# Designing a minibinder against a bacterial transferase

The starting design is a 66-residue minibinder, and its target is a bacterial transferase. Nothing here has been made or tested in a lab: the structures and binding effects are all predictions.

Target sequence: MRDIIILGAGGLARETAFLIDEINRHSATWTILGFADADERSLGAQIGKHKIICTEDSLLEMKVAAAIGIGDPKTLAKITARLQDRPNVSFPNLVHPNVVWDRERIEMGEGNIVCAGSIFTTDIRIGSFNFFNLNCTYGHDIRIASHCVFNPGINLSGGVEIGSRCLIGTGATILQYLTIGDDVTVGAGSVVTKSVASGTTVIGIPAKPLAPKDERA

Starting binder: SNYLSDEEFQVLLAEASYIFDNNYSPSSDPDDFLELVEDKFGEYIDFDDLTDDQREAIEEEAERVR

Predicted complex (target, then binder):
């Protein structure tokens, strides 16, 4: 069994612990040492069956696997920039045993977390440090960069390309062959029918860009 | 326009709440939630022009995450 620490102390970190428990039930693989948090004041706090045992900086001195249970794209990017190139810390992909996918035709980087109920089809390329939450579908020929958070219940149609640091809200749908830039937020329940420029927040059915408060008149 | 529609506001608040619940530690407090809302969506939300219902919704959500 290999030792693993979960970065984060919120709901997604607890869901990551549950994911690892499910992996272990299928094939005993991981020993969860506990959680890491940025705030020293939280050390020793009980989270389910585990505790916050260290800070993120402590990982720099440890030889351990790490799972980043954080659902904020900017925070994912910041943490990984500090830790990714350290030879002492590894970032396994954690995939729920019931995920349906054409594994031999999917490329996936490192540090991705793929929760229960997800369906990946074929000819998909995925970068690193993405969080694929519960019950999502991913069509053929999808390209996803890195540090994205896909909240529960989303549907990505075939041929969609998504940049880095995107947040795709609960229940959102993105239609086929669209390009989503970097740093995009798609609001919960939205249906995206047109490509979305980097740095944009879109919401609604059909999804439309929100105008910044200074530009509304 | 100095306001978001109620629907737009509720989506942004829900996204902020989801991010907060998913990421913040037991030591987080209501001010951390308010900072998150401003950091993520301050470009879109005019805090000086919130309706009473919108202000109450943000305050209630900030207290809930304690």
């Amino acid at each position: 069994m290999r030792d693993i620490i979960i970065l984060g102390a919120g709901g997604l970190a607890r869901e990551t612990a549950f994911l690892i428990d499910e992996i272990n039930r299928h094939s005993a693989t991981w020993t969860i040492l506990g959680f890491a948090d940025a705030d020293e004041r939280s050390l020793g706090a009980q989270i389910g069956k585990h505790k916050i045992i260290c800070t993120e900086d402590s990982l720099l001195e440890m030889k351990v696997a790490a799972a980043i249970g954080i659902g904020d794209p900017k925070t994912l990017a910041k943490i990984t920039a500090r830790l990714q190139d350290r030879p002492n810390v590894s970032f396994p992909n954690l995939v729920h045993p019931n995920v349906v996918w054409d594994r031999e035709r999917i490329e996936m980087g490192e540090g991705n977390i793929v929760c229960a109920g997800s369906i990946f089809t074929t000819d998909i390329r995925i970068g690193s440090f993405n969080f694929f939450n519960l019950n999502c579908t991913y069509g053929h020929d999808i390209r996803i960069a890195s540090h994205c958070v896909f909240n529960p219940g989303i549907n990505l149609s075939g041929g969609v390309e998504i940049g880095s640091r995107c947040l795709i809200g609960t229940g959102a749908t993105i239609l086929q062959y669209l390009t989503i830039g970097d740093d995009v937020t798609v609001g919960a329940g939205s249906v995206v029918t047109k490509s979305v420029a980097s740095g944009t927040t879109v919401i609604g059915i059909p999804a439309k860009p929100l105008a910044p408060k200074d530009e509304r008149a | 326009s100095n306001y978001l529609s109620d629907e737009e506001f509720q989506v942004l608040l829900a996204e902020a709440s989801y991010i907060f619940d998913n990421n913040y530690s037991p030591s987080s407090d209501p001010d951390d939630f308010l900072e998150l809302v401003e950091d993520k969506f301050g470009e879109y939300i005019d805090f000086d022009d919130l309706t009473d219902d919108q202000r109450e919704a943000i305050e209630e959500e900030a207290e809930r995450v304690r």

The binder's first helix lies along the target, running from the greasy target residues I203 and L210 to the glycine-rich loops around target G11 and G71. The loop that follows reaches target D37, D39 and I52. On the binder's second helix, K40 pairs with target D72, and the next loop runs beside target residues 210 to 216. Below, residues belong to the binder unless labelled as the target's.

1. The first design combines D21→Q and N22→Y in the first helix. D21 makes a backbone hydrogen bond to target G11, while N22 makes one to target L12 and rests against it. What happens to predicted binding is that it goes down. Both backbone bonds survive, and Y22 adds contacts with target G11 and E15. The ring may be too bulky here, but the two swaps can't be judged separately.

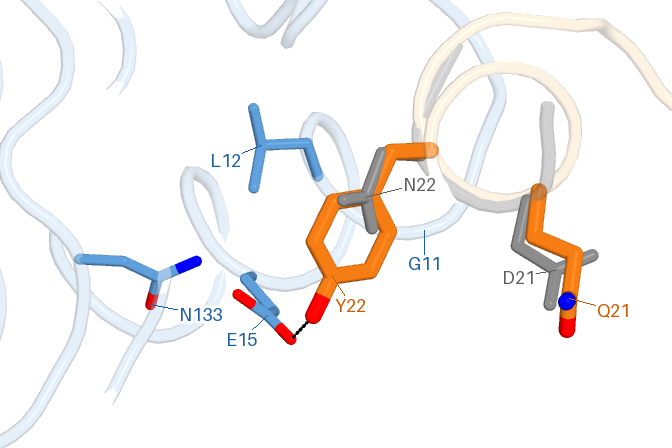
D21→Q and N22→Y near target G11, L12 and E15, with old side chains in gray, new ones in orange and target residues in blue. Here and below, any dashes link polar atoms that lie close in one sampled model; the description keeps to bonds found in a majority of the models.

2. L12→S puts a small polar side chain in place of a first-helix leucine that leans on target L210. Per the prediction, this appears to compromise binding. The model can no longer place the binder with confidence, so there are no new contacts to read. Losing a hydrophobic anchor is a plausible cause.

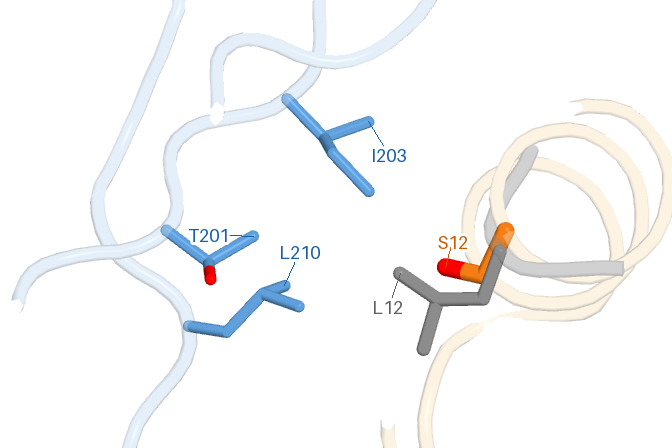
L12→S beside target T201, I203 and L210.

3. Y44, in the loop after the second helix, hydrogen-bonds to target T201 and lies against target residues 210 to 212. Y44→L leaves computed binding essentially unchanged, and is not kept. Leucine gives up that bond but still touches target T201 and L210 and retains a backbone bond to target R216. Hydrophobic bulk may be enough here.

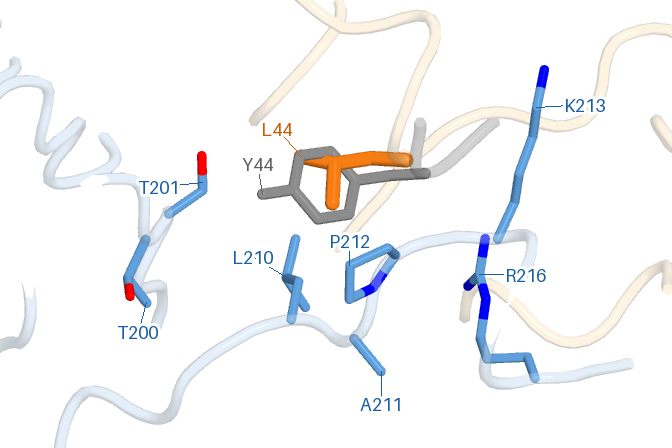
Y44→L among target T201, L210, P212 and R216.

4. N23 ends the first helix against target I70 and G71, bonding to the latter's backbone, while the loop residue E43 touches target P212 and pairs backbones with target K213. Consider N23→D with E43→P, which tends to improve modelled binding. Both swaps enter the running best. D23 bonds to the backbone of both target G71 and D72, and P43 keeps its backbone bond. A carboxylate suits backbone NH groups and proline may stiffen the loop, so either could contribute.

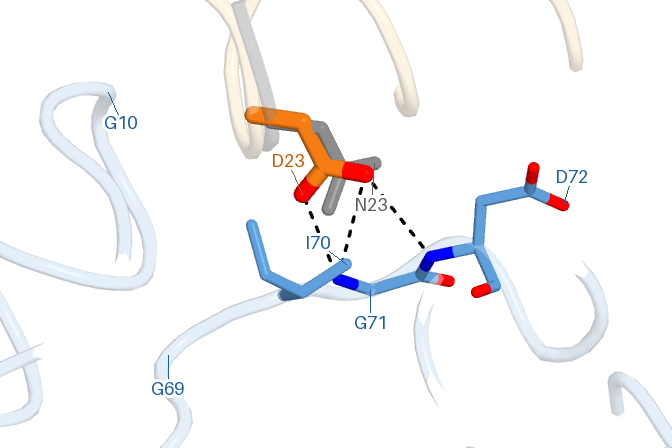
N23→D beside target I70, G71 and D72.

5. D23→E lengthens the side chain holding the backbone of target G71 and D72 by one carbon. Where this swap is made, predicted affinity falls sharply. E23 keeps both bonds and also presses against target D72, so lost contacts are not the explanation. The longer acid may fit poorly or sit too near the target's own negative charge.

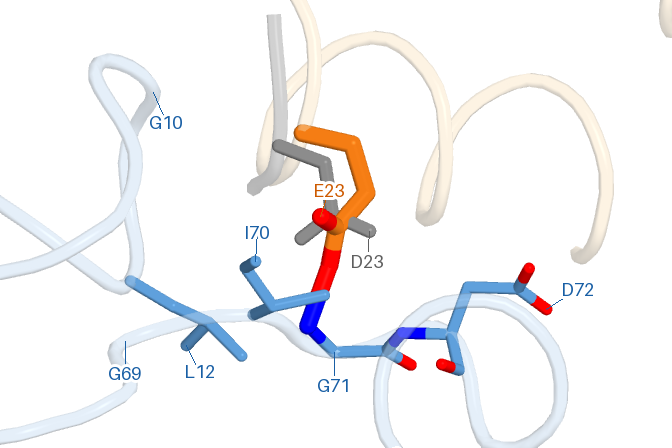
D23→E beside target I70, G71 and D72.

6. E7→N and D21→E alter two first-helix acids, one touching target I203 and the other bonded through its backbone to target G11. Predicted binding stays put, and neither swap is kept. N7 only grazes target I203, while E21 retains the backbone bond, which probably asks little of the side chain.

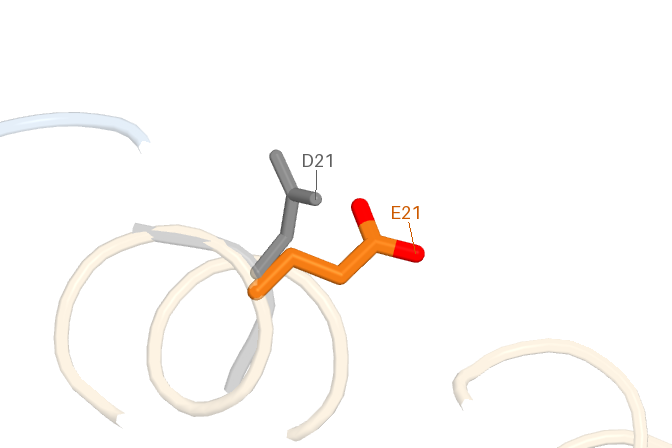
D21→E, with no target residue near enough to be drawn.

7. E15→Q removes a charge midway along the first helix, where the glutamate rests on target L167 in the running best. In the model, this appears to be neutral, so E15 stays. Q15 merely brushes target L167 and T185, and seems to find no hydrogen-bond partner in this pose.

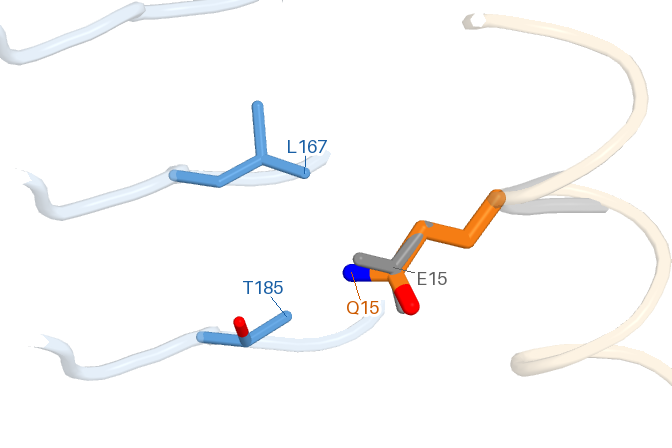
E15→Q near target L167 and T185.

8. Y24, just past the first helix, hardly reaches target A9 and G10. Y24→K strengthens predicted binding and joins the running best. K24 forms a backbone-to-backbone bond with target G10, P26 gains contact with target S42 and A45, and E15 leaves target L167 to bond with the backbone of target A188. Shedding the ring may let the binder settle differently, since no salt bridge to the lysine appears.

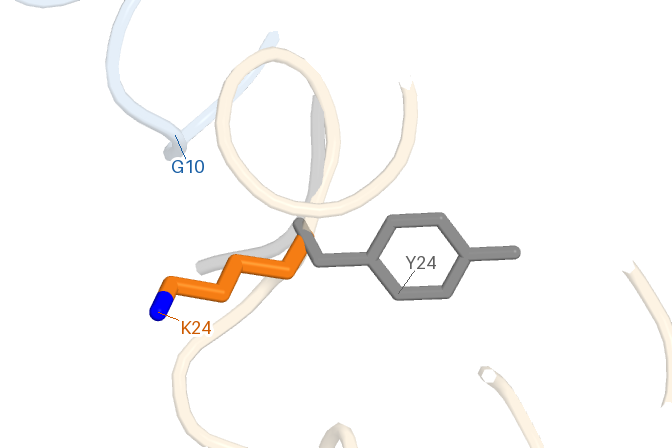
Y24→K beside target G10.

9. D23 still holds the backbone of target G71 and D72, and the loop residue I45 just skims target K213. Consider D23→E with I45→V, which tends to worsen computed binding. E23 again keeps its bonds while pressing on target D72, and V45 remains peripheral. Given design 5, the glutamate is the likelier cause.

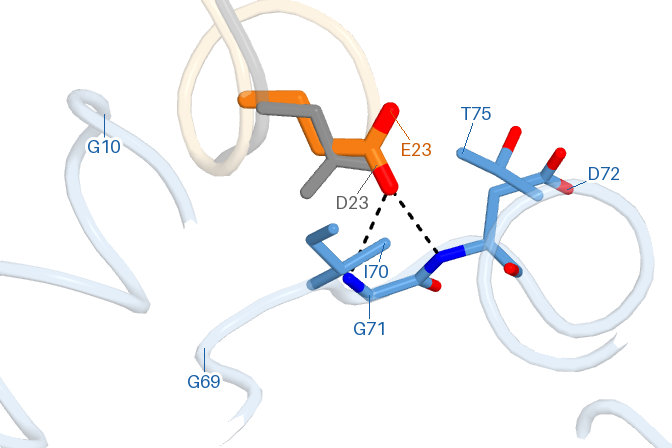
D23→E near target I70, G71, D72 and T75.

10. P43→K replaces the proline that pairs backbones with target K213. Where this swap is made, modelled affinity is preserved, and the running best keeps proline. K43 retains that bond, touches target P212 and bonds to the backbone of target G199. These extras bring no clear gain, suggesting that the main chain matters most here.

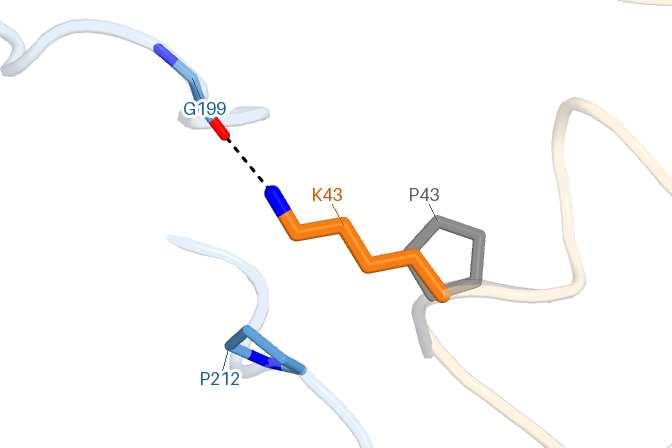
P43→K near target G199 and P212.

11. E15→Q returns, now with K24 in place and E15 bonded to the backbone of target A188. This time predicted binding goes up, and the swap is carried forward. Q15 keeps that bond and nestles against target G187, while binder D39 gains a salt bridge to target K74, though it also sits near the like-charged target D72. A neutral amide may be easier to bury than an acid. The contrast with design 7 suggests that the benefit depends on the pose that came with K24.

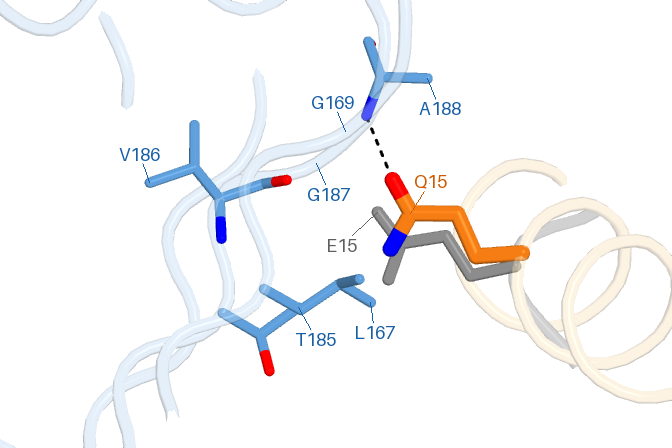
E15→Q near target G187 and A188.

12. N22→Q extends a residue that rests on target L12 and pairs backbones with target G11 and L12. By the calculation, this appears to compromise binding. Q22 adds a bond to the backbone of target L12, but Q15 loses target G187 and A188, and V11 also leaves target G187. The extra length probably nudges the helix out of position.

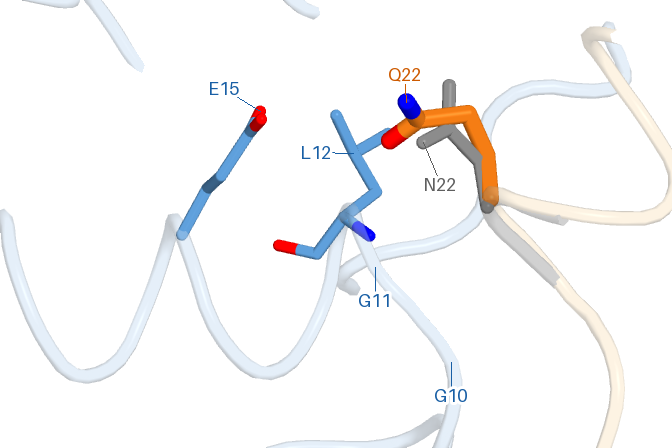
N22→Q beside target G11, L12 and E15.

13. P26→M and Y44→E change two loops at once. P26 sits against target S42, A45 and I52, and Y44 against target T201 and L210. The pair greatly weakens predicted binding. M26 loses target S42, E44 loses target T201 and R216, and the backbone bonds from G42 and P43 to target K213 disappear. Since leucine was tolerated at 44, a charge on this greasy patch is a likely problem, though methionine may share the blame.

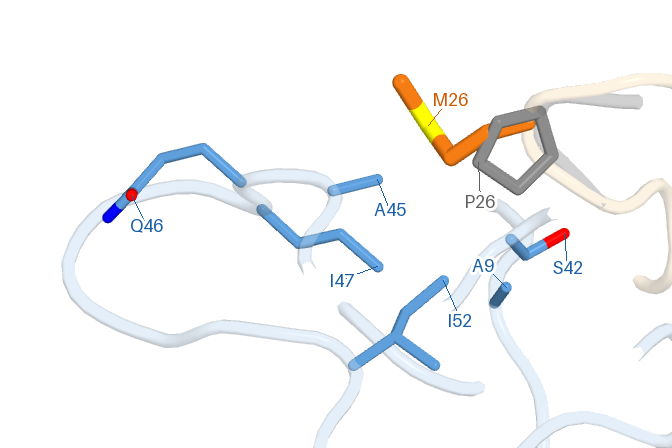
P26→M near target S42, A45 and I52.

14. L4, ahead of the first helix, makes only glancing contact with target L210 and R216. Consider L4→E, which tends to worsen modelled binding. E4 finds no lasting partner, Y3 loses its backbone bond to target R216, and D46 no longer rests on target K213. The leucine may help organize this end of the binder.

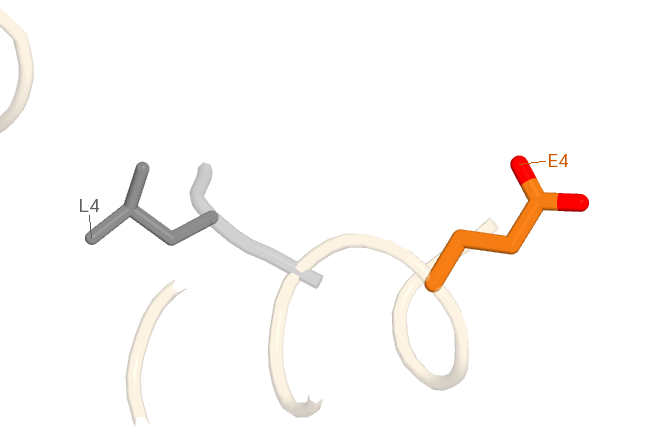
L4→E, with the old binder laid onto the new pose and no target residue near enough to be drawn.

15. D23→V puts a branched hydrophobic group where aspartate touches target I70 and G71 and bonds to the backbone of target G71 and D72. With this swap, predicted affinity drops steeply. V23 only rests on target G71, and Q15 loses target G187 and A188. Valine's side chain cannot accept hydrogen bonds, which likely removes an anchor for the helix.

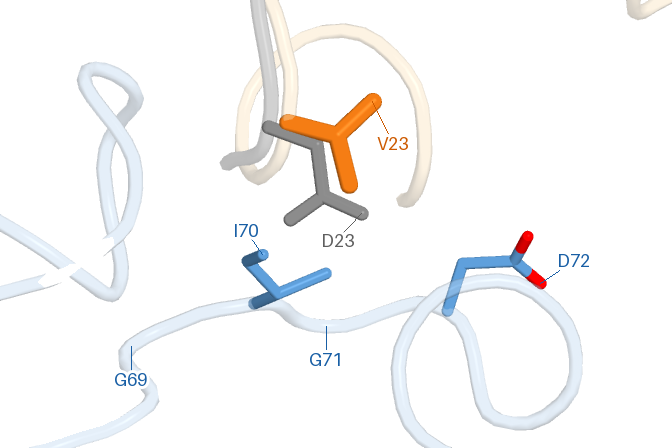
D23→V beside target I70, G71 and D72.

16. Q15→E and D23→N restore two starting residues, replacing side chains bonded to the backbone at target A188 and at target G71 and D72, respectively. Computed binding goes down a long way. E15 shifts to target L167, N23 loses the bond to target D72, and the salt bridges from binder D39 and K40 vanish. Design 11 implicates position 15, and the lost bond suggests that position 23 contributes too.

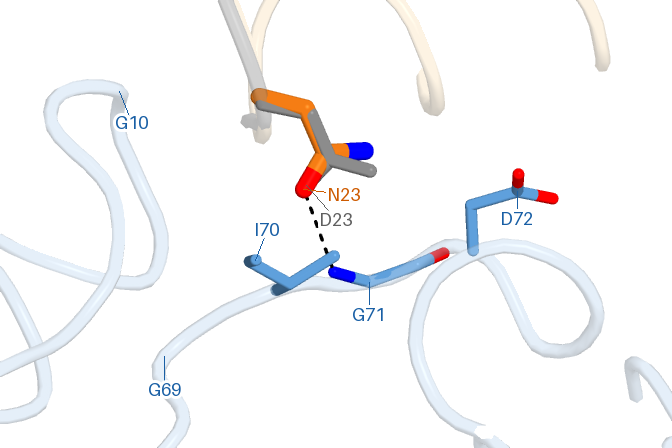
D23→N beside target I70, G71 and D72.

The best overall is design 11, carrying E15→Q, N23→D, Y24→K and E43→P. It is predicted to bind far better than the starting design, and its interface is modelled with confidence.

Final binder: SNYLSDEEFQVLLAQASYIFDNDKSPSSDPDDFLELVEDKFGPYIDFDDLTDDQREAIEEEAERVR

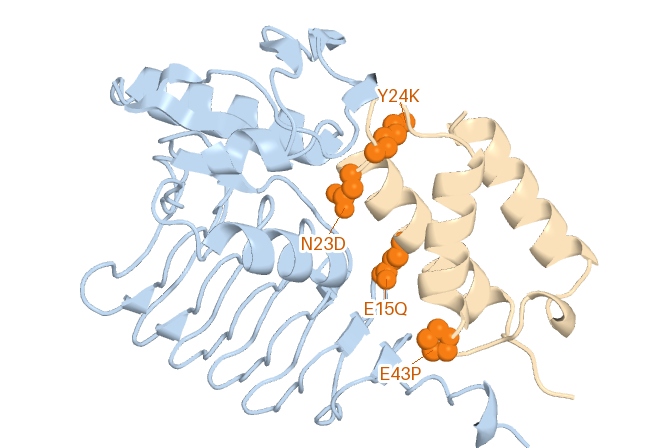
The final complex, with the target in pale blue, the binder in pale orange and side chains that differ from the start as orange spheres.

The predictions favor a binder that fits closely against this target's exposed backbone. That means a short acid at 23 for target G71 and D72, a compact asparagine at 22 beside target G11 and L12, and lysine over tyrosine at 24, by target G10. With that lysine present, they prefer glutamine at 15 against target G187 and A188. Around target L210 they favor hydrophobic side chains: leucine at 12, tyrosine or leucine at 44, and a supporting leucine at 4. Position 43 accepts proline or lysine, both keeping the backbone bond to target K213.

The predictions argue against glutamate or valine at 23, longer side chains at 22, serine at 12, and an acid at 4 or, less certainly, at 44. Extra contacts alone are a poor guide, since a swap can add one locally while loosening the fit elsewhere.